The target is a putative cupin domain-containing protein from a viral metagenome, and its sequence here may cover just one domain.

Target sequence: MKFEKIHEDNRGEIYLVLDALREGRELTLFTTRNGYARGGCIHRKSGESCVVIKGEIKYWIGDNTPIIMSRGDTCYIEAGVPHYFVALTDETVVMEWGALPEEKKEKYPPSRFIVDIINKRRSGIR

Starting nanobody, numbered sequentially rather than by an antibody scheme: QVQLVESGGGVVQTGDSLMLSCTVSGHISLENIMGWFRQTPRKQREFVAAIDLEFGITIYGNSVKGRFTVSRDNAKNMVYLRMNSLKPEDTAVYFCAVNNPEDLGYYLVKAYAYWGQGTQVTVSS

Predicted structure:
Amino acid sequence: MKFEKIHEDNRGEIYLVLDALREGRELTLFTTRNGYARGGCIHRKSGESCVVIKGEIKYWIGDNTPIIMSRGDTCYIEAGVPHYFVALTDETVVMEWGALPEEKKEKYPPSRFIVDIINKRRSGIR
Amino acid sequence: QVQLVESGGGVVQTGDSLMLSCTVSGHISLENIMGWFRQTPRKQREFVAAIDLEFGITIYGNSVKGRFTVSRDNAKNMVYLRMNSLKPEDTAVYFCAVNNPEDLGYYLVKAYAYWGQGTQVTVSS
């Protein structure tokens, strides 16, 4: 079984595992290399569930103290809450689901500023 | 020790532009973030803008977005705040600050280790 790869860059890949659940909810899988960040966005109308399949991440969710998540750990991110994570180990694998298929992800500038700095520092570009 | 000195404050009219400068002396890293904050007598310091020194990535507070521009000159150890379309509500003491290394909470006062003395900006009706 092959999932559709919808994005690839120096951080890793993003796969669409299921673009339409029975409830019309999206399921994605991210691979992320050590030290890179993903996210910096908001889902205004739907919440989202997250599970770490492999490796460890540090997850900033809203204004809460960041949490360390490892294999088997889960979290739920409420609608309208900005979030981003950083991979703490190599080849981390994270799955996220529950977002409405018609809901466009919205970049959240405060978190995008942080994510962009982390990723540029990690890549060594410029 | 790091020292910060703001300059360029003054009295201007509504709609005017003004540029503040922040001169940094001492040792800072390209991994530092420089922030601009402002304060009125009865309020807490408000985040205005920040810039990452290494890559020049910028972020602005909602009340100044589209009107203010932060920039840096790493060769001169200076950071600037250009303020356009000034309003009476922009009247405040403006501070520049340098963050604690690796603290990316750029909008929080506690993220910043060193602060300038401030420069007054007054916008008349």

All structures and effects on binding below are computed estimates, and none has been measured.

Round 1 applies p.Glu31Asn + p.Phe55Asp + p.Tyr106Leu to the starting nanobody, the initial baseline, and computed binding goes down sharply. In the baseline, the binder's Glu31 in CDR1 lies against the target's Arg121 and forms a backbone hydrogen bond with it. Phe55 in CDR2 rests on the target's Lys120, Arg121 and Arg126, while Tyr106 in CDR3 covers its Pro110, Phe113 and Ile114. The variant has no reliable bound arrangement, so new contacts cannot be read. Two aromatic rings disappear at once, which plausibly costs contact surface, but no single change can be blamed.

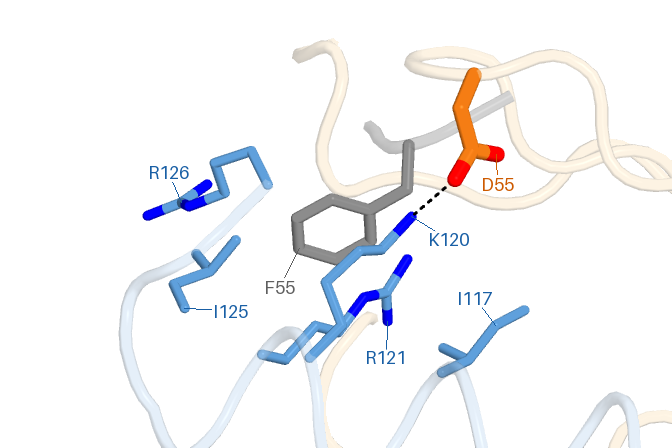
The p.Phe55Asp change near target Lys120, Arg121 and Arg126, with the old side chain in gray, the new one in orange and target residues in blue. Throughout, dashed lines are the polar contacts of just the one model drawn; only those that persist from model to model count as bonds in the text.

Round 2 tries p.Glu31Asp + p.Gly105Lys, which is expected to make little difference. The shorter Asp31 loses the broader contact with the target's Arg121 but keeps the backbone hydrogen bond, suggesting that this bond does not need a long side chain. At binder position 105 in CDR3, neither glycine nor lysine engages the target consistently. The baseline stays.

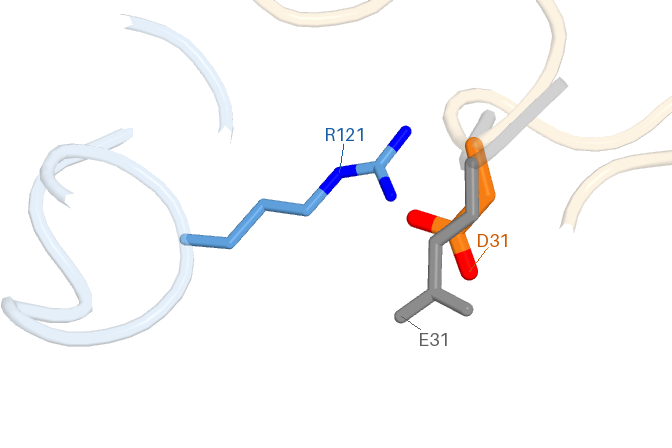
The p.Glu31Asp change beside target Arg121.

In round 3, p.Ala50Leu + p.Asp52Ser + p.Tyr106Ile is expected to hurt. The baseline's Ala50 in CDR2 only grazes the target's Phe113, and its Asp52 touches the target's Ile117 while forming a salt bridge with Arg121. Serine has no charge to sustain that bridge, leucine needs more room than alanine, and isoleucine removes the ring at 106. Any of these could matter, and the variant's placement is too uncertain to tell. The changes are dropped.

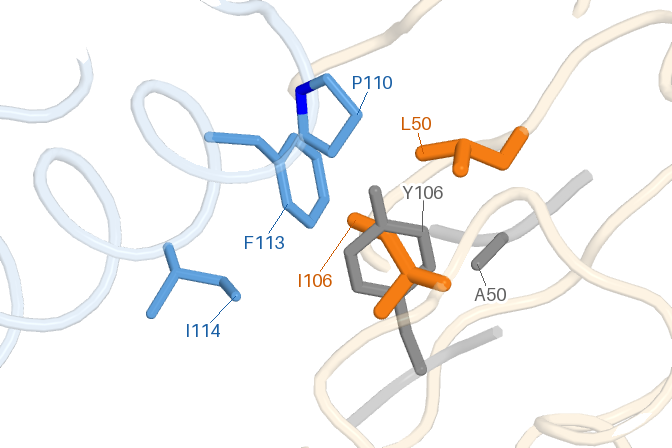
The p.Tyr106Ile and p.Ala50Leu changes with target Pro110, Phe113 and Ile114.

Round 4 combines p.Ile33Leu + p.Ala50Asn + p.Tyr106Pro, and computed binding goes down. Leu33 in CDR1 meets the target's Phe113 as Ile33 does, and Asn50 makes fuller contact with that ring than alanine. Pro106 retains the target's Pro110 and Phe113 but loses Ile114, and the binder's Tyr107 gains contact with Pro110. These contacts do not clearly explain the decline. A polar amide against a hydrophobic ring, or a proline constraining the loop, might contribute. The baseline is unchanged.

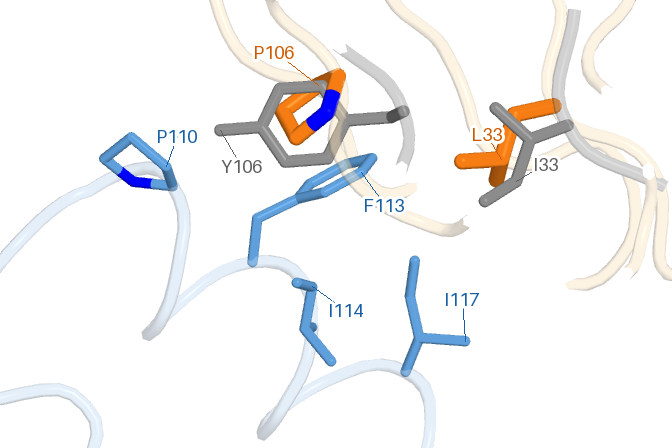
The p.Tyr106Pro and p.Ile33Leu changes with target Pro110, Phe113, Ile114 and Ile117.

Round 5 takes p.Glu31Asn + p.Phe55Asp, a pair expected to hurt badly. Again no dependable complex emerges, even with the binder's Tyr106 intact, so these two changes suffice for a loss like that in round 1. An acid at 55 might seem a natural partner for the target's Lys120, Arg121 and Arg126. However, lysine and arginine also have long hydrocarbon stems, and arginine has a flat charged group that can stack with a ring. Phenylalanine may use those surfaces in a way aspartate cannot, although the change at 31 is not ruled out here. Neither is kept.

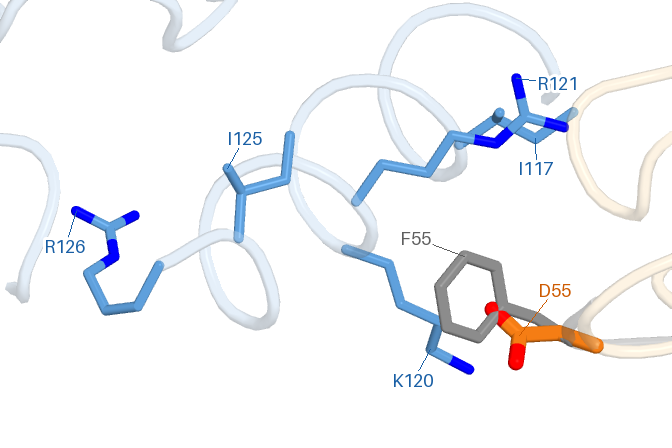
The p.Phe55Asp change among target Ile117, Lys120, Arg121, Ile125 and Arg126.

With p.Thr58Phe in round 6, computed binding goes down. This CDR2 position only brushes the target's Phe113, whether it holds threonine or phenylalanine. The contacts leave the loss unexplained, though the larger ring may disturb the neighbouring binder residues Ile57 and Ile59, which both meet Phe113. Thr58 stays.

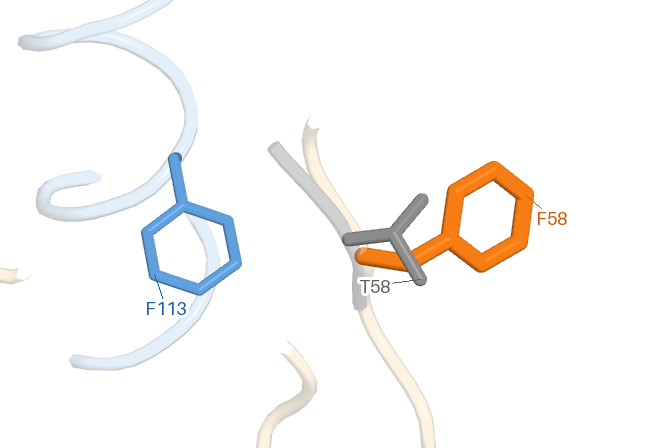
The p.Thr58Phe change near target Phe113.

Round 7 makes the single change p.Ile33Trp, and a large drop in binding is predicted. The binder's Ile33 sits against the target's Phe113, whereas the tryptophan variant cannot be placed with confidence. Since leucine preserves that contact in round 4, the likely problem is that the bulky indole does not fit a space suited to a medium aliphatic side chain. The baseline keeps Ile33.

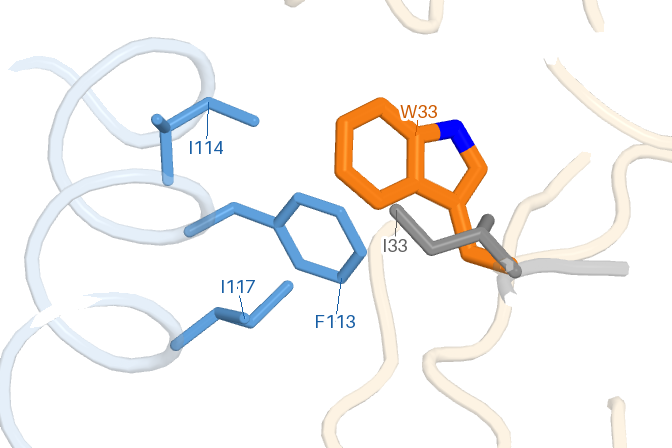
The p.Ile33Trp change with target Phe113, Ile114 and Ile117.

Round 8 introduces p.Asp52Glu + p.Tyr106Thr, which is expected to help. Glu52 preserves both the contact with the target's Ile117 and the salt bridge to Arg121. Thr106 gives up most of what tyrosine touches and only skims Phe113, but the binder's Ile59 and Tyr107 both gain contact with the target's Pro110. The smaller residue may let these neighbours settle closer, although this round alone cannot separate the two changes. The variant becomes the baseline.

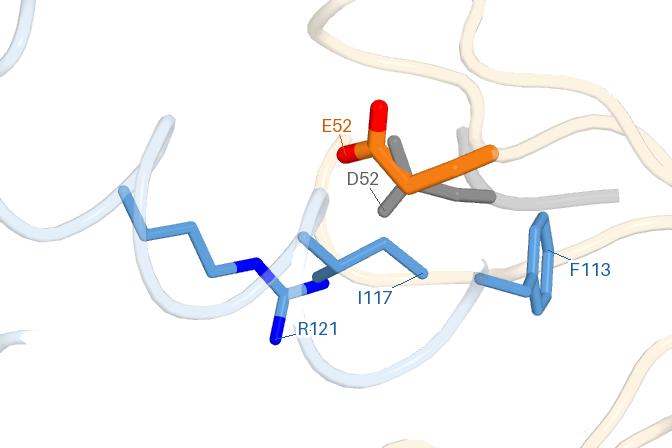
The p.Asp52Glu change with target Phe113, Ile117 and Arg121.

For round 9, the changes are p.Ala50Leu + p.Phe55Glu + p.Ile59Tyr, and computed binding falls steeply. No trustworthy bound structure results. In the baseline, Ala50 is at the edge of the target's Phe113, Ile59 spans its Pro109, Pro110 and Phe113, and Phe55 lies on its basic side chains. Enlarging both 50 and 59 could crowd Phe113, and an acid again replaces the ring at 55. The causes cannot be separated, and all three changes are discarded.

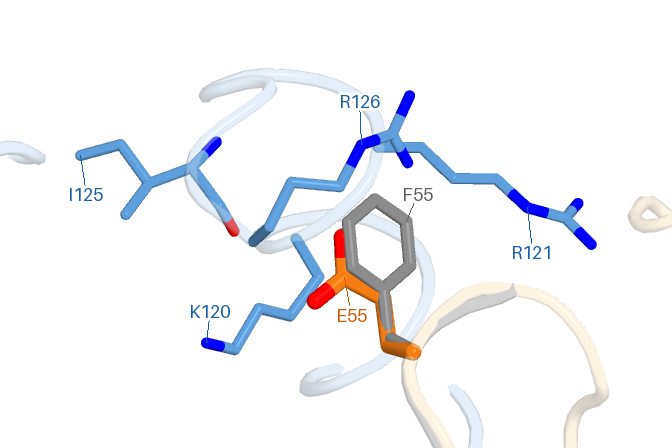
The p.Phe55Glu change near target Lys120, Arg121 and Arg126, with the variant overlaid on the earlier design's pose.

Round 10 tests p.Ile59Val, and computed binding holds about level. Valine, one carbon smaller, still meets the target's Pro109 and Phe113 but no longer reaches Pro110. That particular contact seems dispensable as long as an aliphatic side chain covers the rest. Ile59 remains in the baseline.

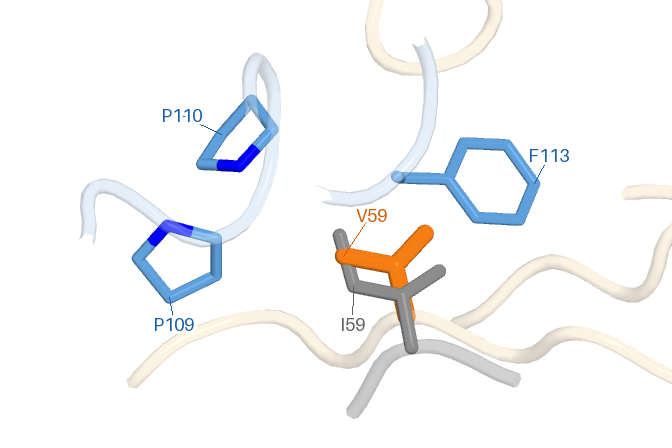
The p.Ile59Val change with target Pro109, Pro110 and Phe113.

In round 11, p.Glu54Met is expected neither to help nor to hurt. The binder's Glu54 in CDR2 has only a glancing contact with the target's Arg126, and methionine has an equally faint one with Arg121. This looks like a peripheral position where the negative charge contributes little. The change is not adopted.

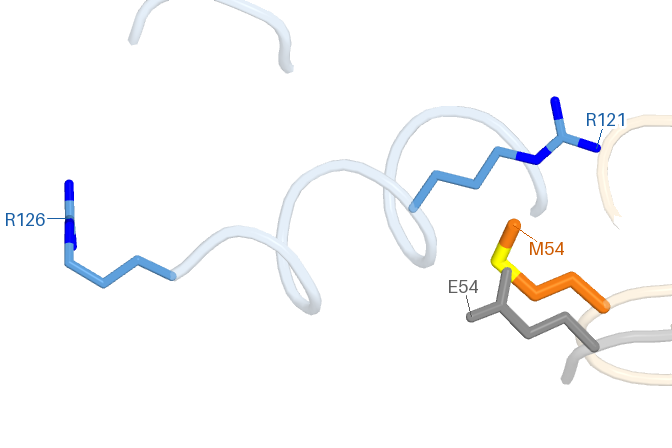
The p.Glu54Met change near target Arg121 and Arg126.

Round 12 applies p.Glu52Asp, leaving computed binding essentially unchanged. Either acid touches the target's Ile117 and bridges to Arg121, so side-chain length appears to matter little. Because this reversal keeps the binder's Thr106 and the gain survives, p.Tyr106Thr is the likely source of the improvement in round 8. The baseline retains Glu52.

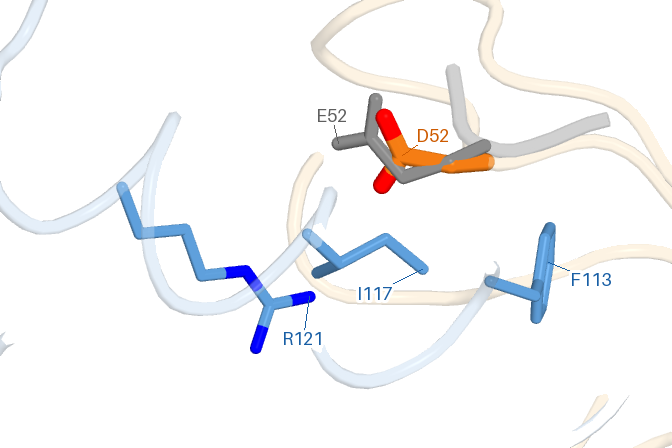
The p.Glu52Asp change with target Phe113, Ile117 and Arg121.

Round 13 makes p.Gly105Lys on its own, and computed binding goes up. Glycine and lysine both make only marginal contact with the target's Ile114, so the contacts do not account for the gain. Replacing a flexible glycine might steady CDR3. The same change brings no net benefit in round 2, where it accompanies p.Glu31Asp on the earlier baseline, so its effect may depend on context. Lys105 is carried forward.

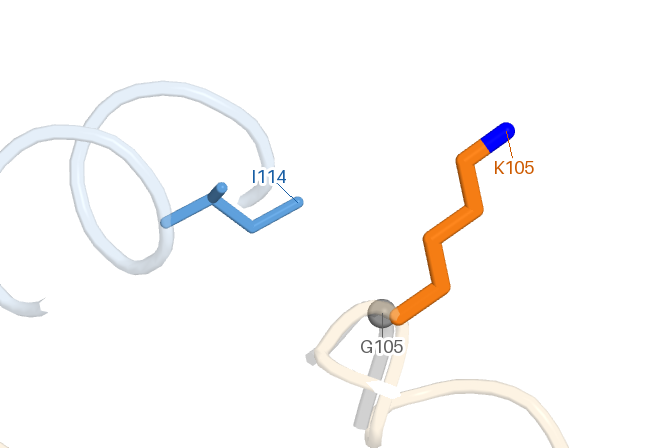
The p.Gly105Lys change near target Ile114.

Round 14 brings together p.Glu31Asn + p.Ile59Met + p.Lys105Asn, and the set is expected to help. Asn31 keeps the backbone hydrogen bond to the target's Arg121, Met59 covers Pro109, Pro110 and Phe113 as isoleucine does, and Asn105 remains at the fringe of Ile114. The binder's Ala50 now rests more fully against Phe113. Flexible methionine may allow a closer fit, but no individual change can take the credit. That Asn31 is tolerated here points to p.Phe55Asp as the probable cause of the losses in rounds 1 and 5, though the background differs. All three changes enter the baseline.

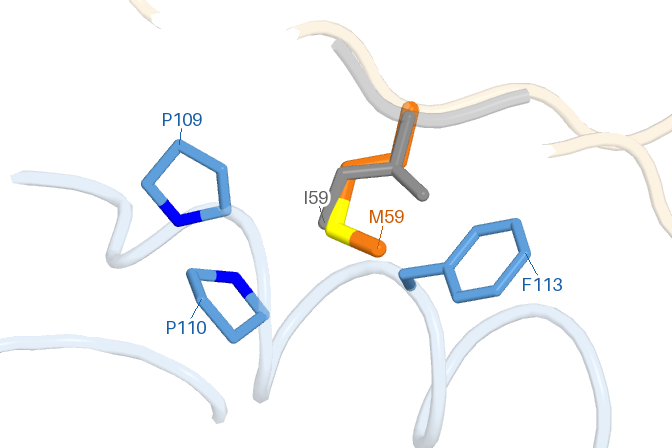
The p.Ile59Met change with target Pro109, Pro110 and Phe113.

Round 15 pairs p.Ala50Leu + p.Leu104Tyr, and computed binding goes far down. The baseline's Ala50 contacts the target's Phe113, and its Leu104 in CDR3 contacts Ile114. With both enlarged, the prediction finds no convincing arrangement, which may reflect crowding against the target's helix. Every variant carrying Leu50 fares poorly, but that change is never made alone. The baseline stands.

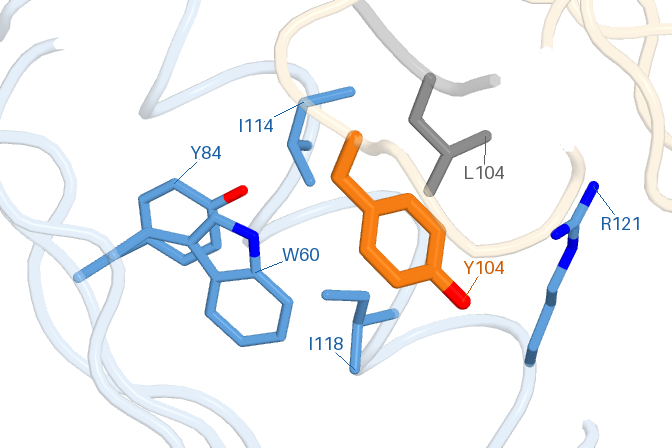
The p.Leu104Tyr change with target Trp60, Tyr84, Ile114, Ile118 and Arg121.

The best design overall comes from round 14 and differs from the start by p.Glu31Asn + p.Asp52Glu + p.Ile59Met + p.Gly105Asn + p.Tyr106Thr. It is predicted to bind far better than the start, with a confidently modelled interface.

Final sequence: QVQLVESGGGVVQTGDSLMLSCTVSGHISLNNIMGWFRQTPRKQREFVAAIELEFGITMYGNSVKGRFTVSRDNAKNMVYLRMNSLKPEDTAVYFCAVNNPEDLNTYLVKAYAYWGQGTQVTVSS

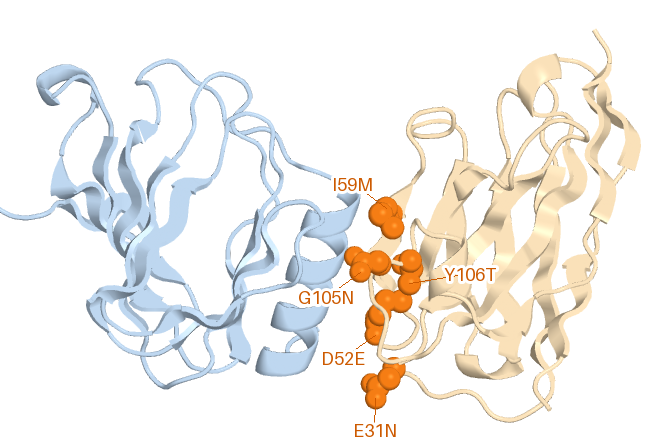
The whole final complex, with the target in pale blue, the binder in pale orange and side chains that differ from the start as orange spheres.

The predictions favor a binder that covers the hydrophobic helical surface around the target's Phe113 with small or medium nonpolar side chains. The binder's Ile33 meets Phe113 and Ile117, Ala50 adjoins Phe113, and Ile57, never varied, spans Phe113, Asp116, Ile117 and Lys120. Position 59 suits methionine, isoleucine or valine over the target's Pro109 and Phe113. In CDR3, Leu104 meets the target's Ile114 and Tyr107 meets Pro110, with threonine preferred to tyrosine at 106 and lysine or asparagine accepted at 105.

At the basic end of the site, the favored designs hold the target's Arg121 with an acid of either length at binder position 52 and a backbone hydrogen bond from position 31. They also keep the ring of Phe55 against the target's Lys120, Arg121, Gly124 and Arg126. The predictions argue against tryptophan at 33 and phenylalanine at 58. Less certainly, because these changes only come in combinations, they also disfavor an acid at 55, loss of the charge at 52, leucine at 50 and tyrosine at 59 or 104.